How do you get a grip on a surface where nonpolar side chains sit among polar ones and exposed backbone needs hydrogen-bond partners? That was the problem posed by the strands and loops of our target, an Ig-like V-type domain of the bovine polymeric immunoglobulin receptor. Every structure and binding outcome I'll describe was computed rather than measured.

Here is the target: GRTVTINCPFTRANSEKRKSLCKKTIQDCFQVVDSTGYVSNSYKDRAHISILGTNTLVFSVVINRVKLSDAGMYVCQAGDDAKADKINIDLQV

And here is the starting binder, a nanobody: EVQLLESGGGEVQPGGSLRLSCAASGFTESFYLMSWYRQAPGKQREWVSVIDKDGNANYAESVKGRFTISRDNAKNTLYLQMSSLRAEDTAVYYCVRAEYERRGGYYTQYHYWGQGTLVTVKP

Predicted starting complex, target first:
């Protein structure tokens, strides 16, 4: 059970907006965890999101007990509109 | 040409302290994060700490409260102050710069790695 951490920077304009991580599929991005308290069943008790107060422009997602099936392309995101910060992350296991 | 050069590694007794430095050169202004990673013998590389350009930092649970990441923008230098060192902290420590380049509606992440500096905490 290895632990990985995904660090996701965002711009100040999105500081007060929802932060999330999703895993890319062919047509969509499967939601893993977000700053409102959502965690998908596949990542229950394994994925945690951390936001370091009001002056921090980084959020982190920790995934414990990493499985081979967790590997793939993810998007970390701050905000939900056209001005959202979106970062492609290649998670290798 | 871009370079990251770590220094400050060495041998220390348990409970001791070290300060690692990473000199960065050749980088242009960009959207980026600086990090420390480490790799213990026979183990995979693991994330230790991250800092943004404004000084906001985060830490792996295993080092929280014992390690402090900081930077000196005038010197383009990243630091890792390590205290209360334990045998499990023995590793090669790498300075890493993650740059984020906008491509369409997304950023693409690129990593630049230093060569590493060895920290040995005696049993």
């Amino acid at each position: 059970g290895r632990t990985v951490t995904i660090n996701c920077p965002f711009t100040r304009a999105n500081s007060e907006k929802r932060k999330s991580l999703c895993k890319k599929t062919i047509q969509d991005c499967f939601q893993v965890v977000d700053s409102t308290g959502y965690v998908s069943n596949s990542y229950k008790d394994r994925a945690h999101i951390s936001i370091l107060g009001t002056n921090t422009l980084v959020f982190s997602v920790v995934i414990n007990r990493v499985k081979l099936s967790d590997a793939g392309m993810y998007v970390c995101q701050a905000g939900d509109d056209a001005k959202a910060d979106k970062i492609n992350i290649d998670l290798q296991v | 040409e871009v370079q990251l050069l770590e220094s400050g590694g060495g041998e220390v007794q348990p409970g001791g302290s070290l300060r690692l430095s990473c000199a960065a050169s050749g980088f242009t202004e960009s959207f980026y994060l600086m990090s420390w990673y480490r790799q213990a013998p026979g183990k995979q590389r693991e994330w230790v700490s991250v800092i943004d350009k404004d000084g906001n930092a985060n830490y792996a649970e295993s080092v929280k409260g014992r390690f402090t990441i900081s930077r000196d923008n005038a010197k383009n230098t990243l630091y890792l102050q390590m205290s209360s060192l334990r045998a499990e902290d023995t590793a090669v420590y790498y300075c890493v710069r993650a740059e984020y380049e906008r491509r369409g509606g997304y950023y693409t992440q690129y990593h630049y790695w230093g060569q590493g500096t060895l920290v040995t905490v005696k049993p």

I number each chain sequentially, without an antibody scheme. At the outset, the binder's Phe31 and Leu33 in CDR1 and Tyr100 in CDR3 gathered around target Pro9. CDR2 lay along the target loop from Leu52 to Thr56, while CDR3 paired with the target strand from Lys86 to Asn88. Each step changed the best design so far, which I'll call the current lead.

Step one was R103E+H111Q, and this mutant was predicted to bind more avidly than the starting design. Neither CDR3 position made steady contact with the target, before or after, so the contacts don't explain the gain. The variant became the current lead.

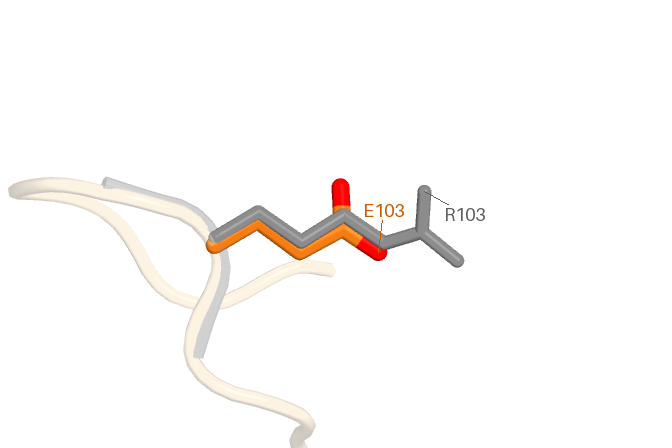
R103E, with no target residue near enough to draw; close-ups show the old side chain in gray, the new in orange and target residues in blue. The close-ups each come from a single predicted structure, whose polar contacts are dashed; the text goes by what most predictions agree on, which may be fewer bonds.

In step two, A57M+Y106V greatly weakened predicted binding. Ala57 in CDR2 had only grazed target Leu52, whereas Tyr106 in CDR3 had rested on target Val75, Lys86 and Asn88. The variant could not be placed reliably on the target. I suspect the lost ring, though the substitutions came together, and neither was kept.

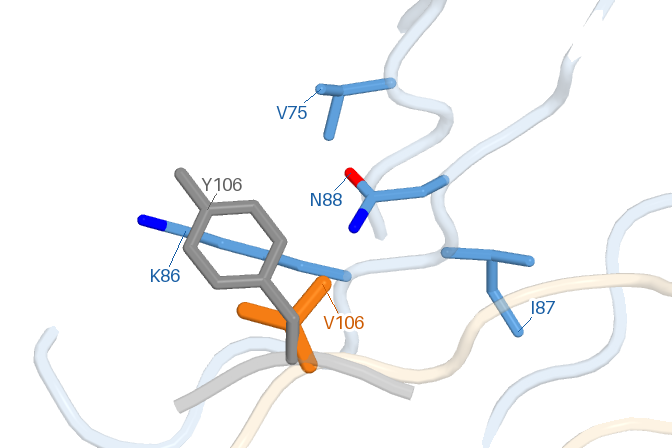
Y106V beside target Val75, Lys86, Ile87 and Asn88.

The step three variant, F31W+N58Y+G105D, showed better computed binding. In CDR1, Trp31 kept the contacts with target Pro9 and Phe10 and also reached Ile87. In CDR2, Tyr58 traded asparagine's hydrogen bond to target Ser60 for packing against target Leu52. Asp105 in CDR3, like the glycine before it, only brushed target Lys86.

Elsewhere, binder Gln109 gained a backbone hydrogen bond with target Asn88 and contact with Ile89, while hydrogen bonds from binder Gln44 to target Arg2 and binder Asp52 to target Leu57 disappeared. Added nonpolar contact may have helped, but I can't credit any one substitution. All three went forward.

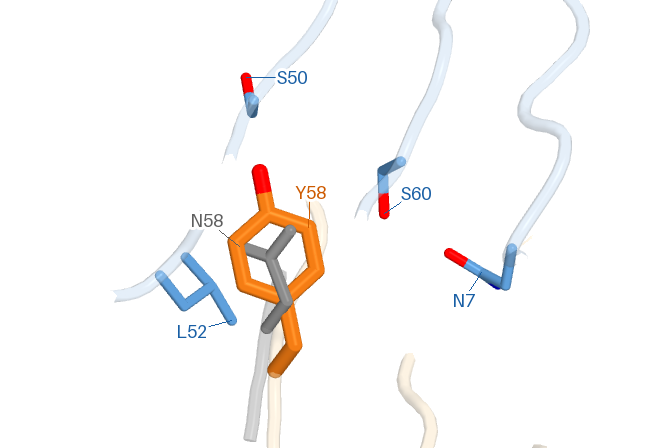
N58Y near target Asn7, Ser50, Leu52 and Ser60.

Step four was N56G+Y100D+Y107F, which I'd call a heavy loser for predicted binding. Binder Asn56 had hydrogen-bonded to the backbone of target Asn55, binder Tyr100 had covered target Pro9 and Ile87, and binder Tyr107 had also leaned on that isoleucine. With all three changed, no trustworthy complex emerged and the blame couldn't be divided. The current lead stood.

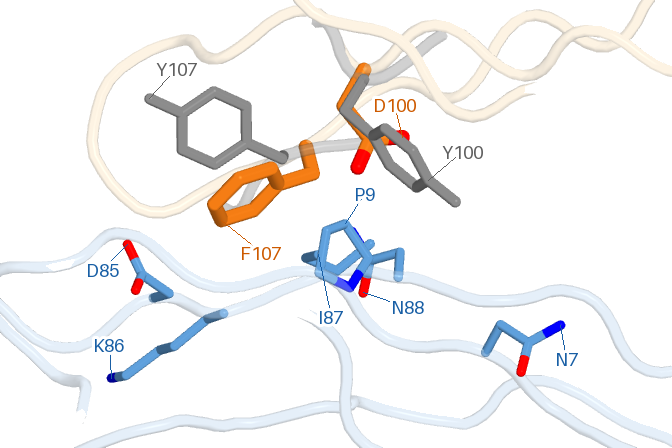
Y107F and Y100D, overlaid on the earlier design's pose, with target Pro9, Lys86, Ile87 and Asn88.

With Y58H+R102E+Y106D in step five, binding was expected to fall sharply. Arg102 in CDR3 had no steady partner, but binder Tyr58 had met target Leu52, and binder Tyr106 had covered the patch around target Val75. Losing either tyrosine might explain why the variant found no convincing placement. It was set aside.

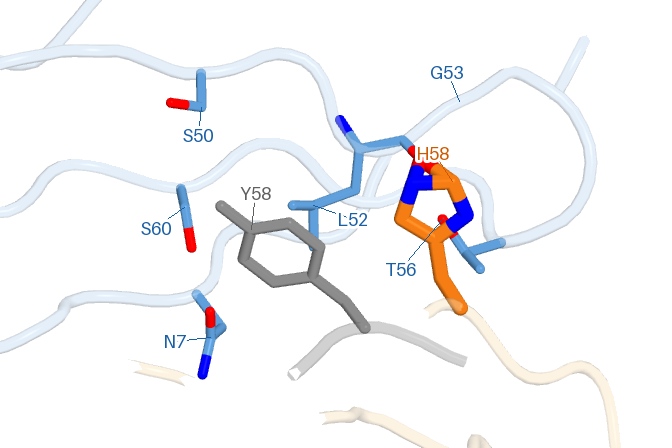
Y58H among target Asn7, Ser50, Leu52, Thr56 and Ser60.

In step six, the W31F mutant was predicted to bind far less avidly than the current lead. Tryptophan had spanned target Pro9, Phe10 and Ile87; with phenylalanine, the binding geometry became uncertain. Earlier designs had managed with phenylalanine, so I infer that the larger ring's value depended on the surrounding sequence. Trp31 stayed.

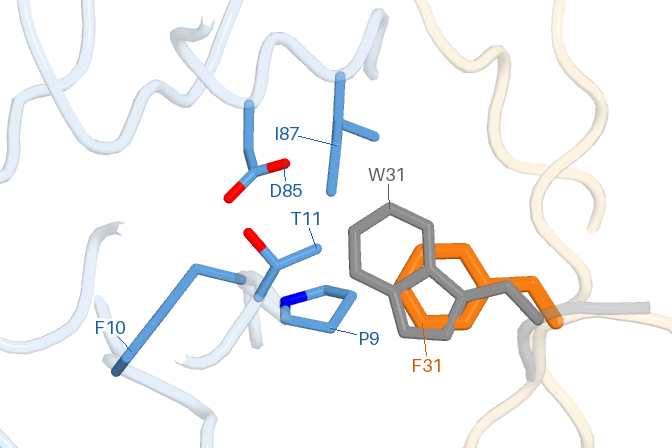
W31F beside target Pro9, Phe10, Thr11, Asp85 and Ile87.

Step seven, W31F+Y58H, weakened modelled binding. Binder Phe31 held target Pro9 and Phe10 but missed Ile87, while binder His58 kept target Leu52 and added a hydrogen bond to Ser60. Binder Gln109 lost its hold on target Asn88 and Ile89. The new hydrogen bond might be why this pair suffered less than W31F alone, but the current lead remained ahead.

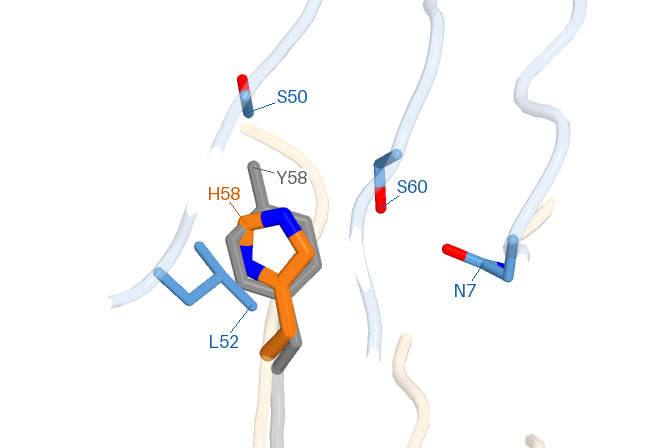
Y58H with target Asn7, Ser50, Leu52 and Ser60.

At step eight, the Y107D variant showed much poorer predicted binding. Binder Tyr107 had paired its backbone with target Lys86 and Asn88 while lying against Ile87; the aspartate version had no dependable bound arrangement. Aspartate has the same backbone groups, but it favors strands less and offers little nonpolar surface, either of which could have undone the pairing. Tyrosine was retained.

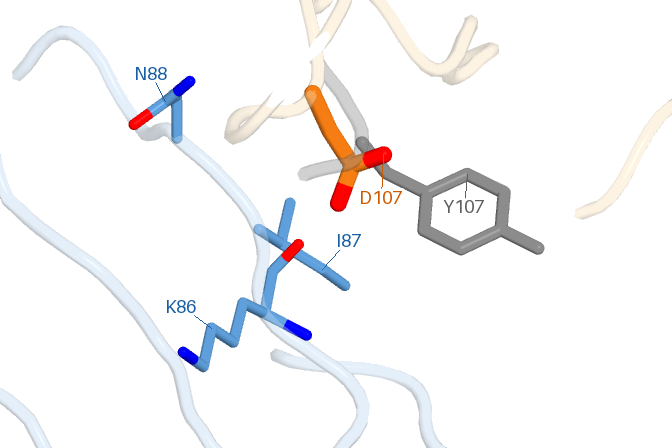
Y107D, overlaid on the earlier design's pose, with target Lys86, Ile87 and Asn88.

Step nine was Y106R+Y107V, and on the predictions I'd call it a loser by a wide margin. It removed both neighboring CDR3 rings from the target strand around Ile87, and no reliable complex remained. Valine generally suits strands, so strand preference alone seemed insufficient, although the arginine could have done the damage. Neither was adopted.

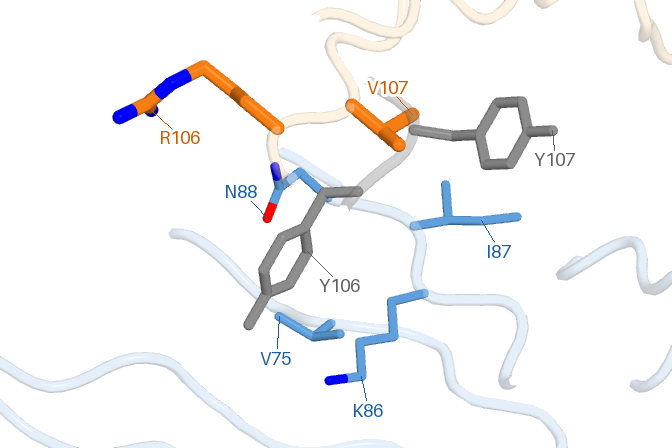
Y107V and Y106R, overlaid on the earlier design's pose, with target Val75, Lys86, Ile87 and Asn88.

Once L33A was made in step ten, binding was expected to drop steeply. Binder Leu33 had bridged target Pro9 and Val58, and with alanine the nanobody's position was unresolved. A methyl group was probably too short to fill that nonpolar space. Leucine stayed.

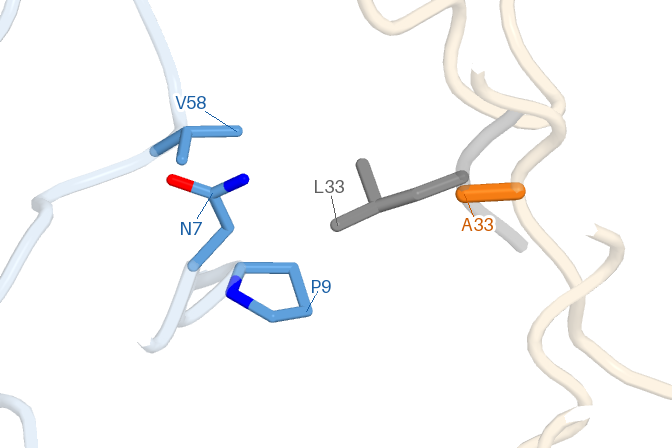
L33A near target Asn7, Pro9 and Val58.

Step eleven's Y58M mutant was predicted to bind more avidly than the current lead. Binder Met58 kept the contact with target Leu52 and also pressed against Ser60, although binder Gln109 lost its backbone hydrogen bond to target Asn88. A flexible, unbranched side chain may have followed this surface better than a rigid ring. This became the current lead.

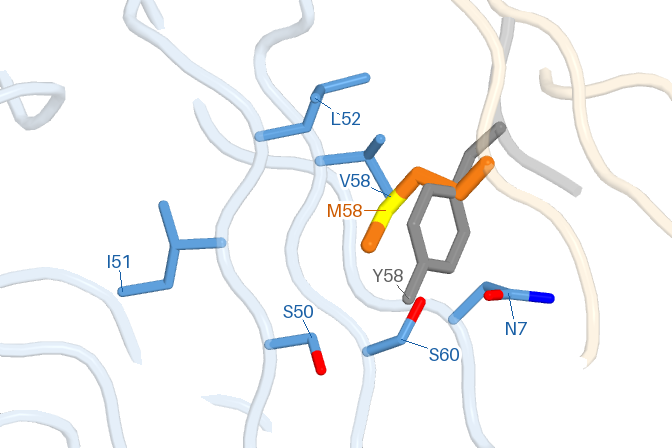
Y58M among target Ser50, Ile51, Leu52, Val58 and Ser60.

In step twelve, Y106D severely weakened computed binding. Here binder Tyr106 was changed alone, and its contacts with target Val75, Lys86 and Asn88 gave way to an ill-defined complex. Even with a lysine nearby, a carboxylate apparently couldn't replace a broad ring. The substitution was dropped.

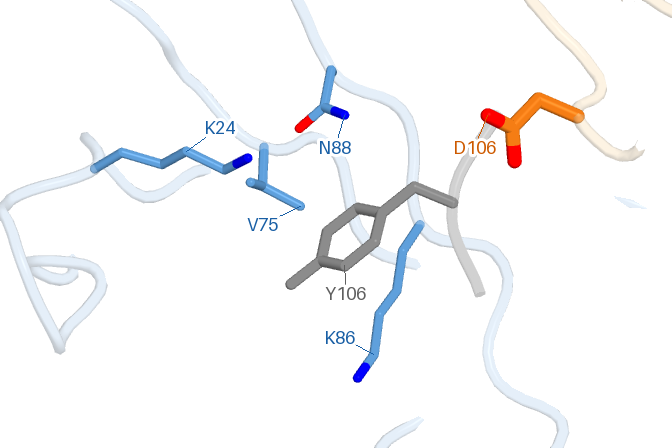
Y106D, overlaid on the earlier design's pose, with target Lys24, Val75, Lys86 and Asn88.

Step thirteen's variant, L33V+M58V+Q109G, showed far poorer predicted binding. It shortened three binder side chains: Leu33 against target Pro9 and Val58, Met58 against target Leu52 and Ser60, and Gln109 against target Ile89. No credible placement resulted. Lost reach was a plausible cause, though I can't say at which position, and the current lead was unchanged.

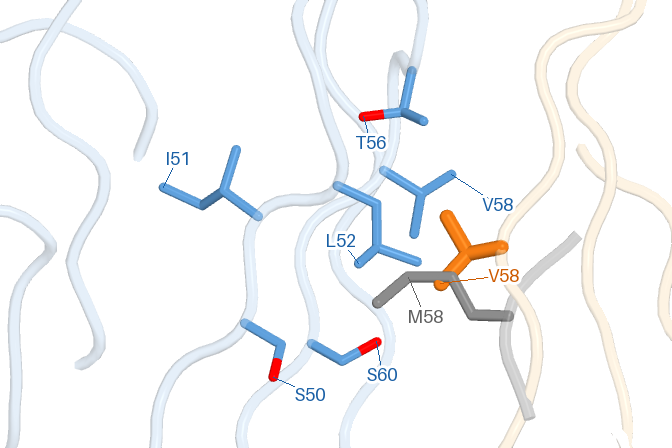
M58V among target Ser50, Ile51, Leu52, Val58 and Ser60.

Step fourteen was W31F+D54L, which I'd call a winner for predicted binding. In CDR2, Asp54 had formed a salt bridge with target Arg12 at the start but now had no steady contact. Leucine in its place settled against target Asn55 and Leu57. Binder Asp52 also packed against that Leu57 and regained the hydrogen bond to its backbone, and binder Leu33 reached target Asn7.

Binder Phe31 kept target Pro9, Phe10 and Thr11 but gave up Ile87, and binder Gln109 left target Ile89. Since W31F alone had hurt earlier, I suspect the leucine helped, though that comparison involved a different lead. Both substitutions went forward.

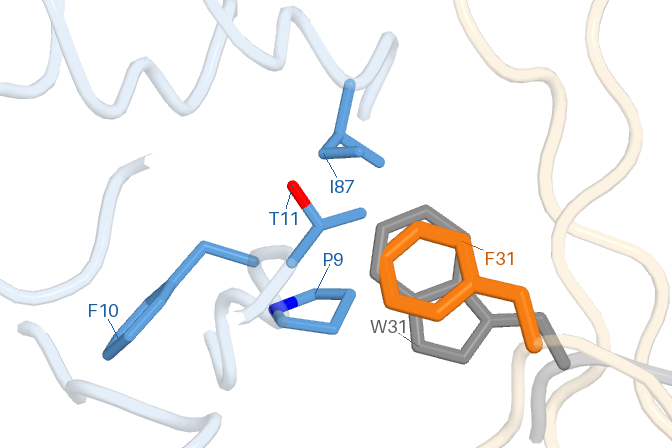
W31F beside target Pro9, Phe10, Thr11 and Ile87.

With D52N+L54D in step fifteen, binding was expected to decrease greatly. Binder Asn52 lacked aspartate's hydrogen bond and only skimmed target Leu57 and Val58, while binder Asp54 hardly reached target Arg12 and Leu57. Binder Asn56 also lost its hydrogen bond to target Asn55, and binder Phe31 its contact with target Thr11. CDR2 seemed to have loosened as a whole, and neither substitution was kept.

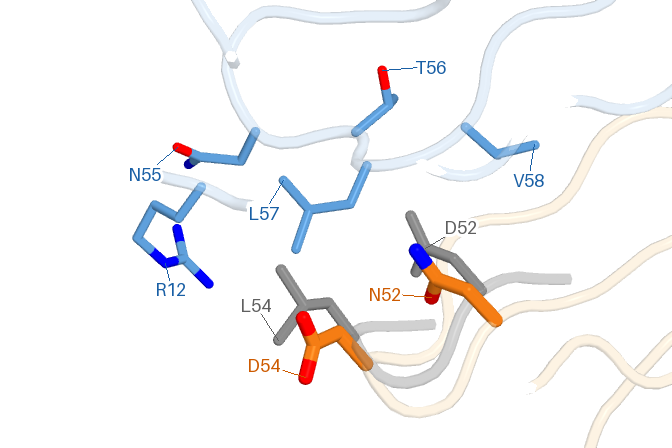
D52N and L54D with target Arg12, Asn55, Thr56, Leu57 and Val58.

In step sixteen, the L33F+Y106D mutant was predicted to bind far less avidly than the current lead. Binder Leu33 had fitted against target Asn7, Pro9 and Val58, and the variant had no well-defined position. Phenylalanine might have crowded that space, but stripping the ring from the target Val75 patch with Y106D had already been very damaging alone. The current lead held.

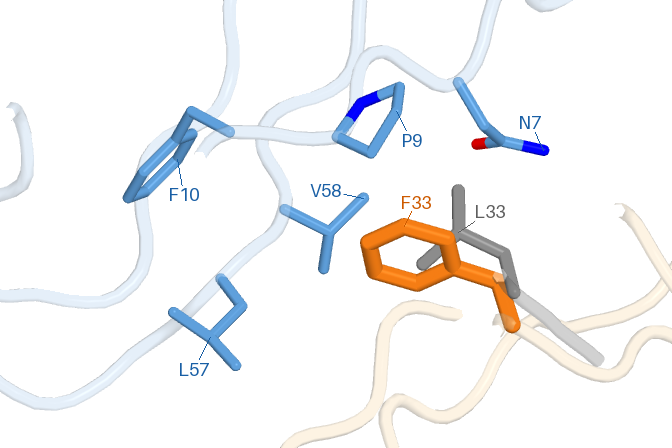
L33F, overlaid on the earlier design's pose, with target Asn7, Pro9, Phe10, Leu57 and Val58.

The best design overall was therefore the one from step fourteen, differing from the start by D54L+N58M+R103E+G105D+H111Q. Its interface was confidently modelled, and its predicted binding was far better than the starting design's.

Here is its sequence: EVQLLESGGGEVQPGGSLRLSCAASGFTESFYLMSWYRQAPGKQREWVSVIDKLGNAMYAESVKGRFTISRDNAKNTLYLQMSSLRAEDTAVYYCVRAEYEREGDYYTQYQYWGQGTLVTVKP

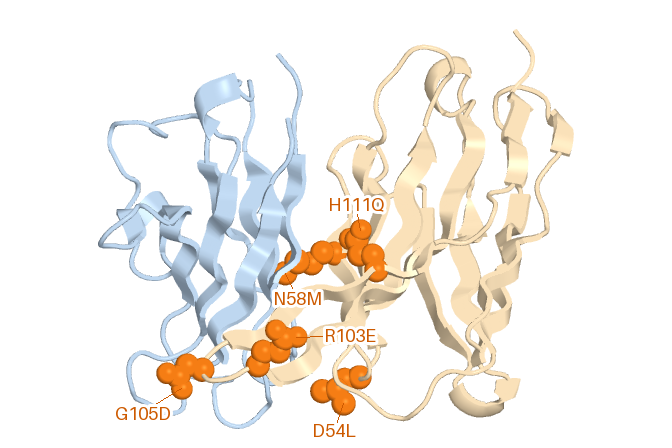
The whole final complex, with the target in pale blue, the binder in pale orange and side chains that differ from the start as orange spheres.

So what did this target want from a binder? Around target Pro9, the predictions favored a nonpolar cluster, with leucine at binder position 33 and an aromatic ring at 31, whose preferred size depended on context. Binder Tyr100 completed the cluster, though it was never changed alone. Along the target strand from Lys86 to Asn88, they favored binder tyrosines at 106 and 107, combining broad packing with backbone pairing.

In CDR2, they favored flexible methionine at 58 and nonpolar leucine at 54, alongside Asp52 and Asn56, which hydrogen-bonded to the target's backbone. What they disfavored was shortening the packing side chains or replacing them with charged ones, most clearly alanine at binder position 33 and aspartate at 106 or 107.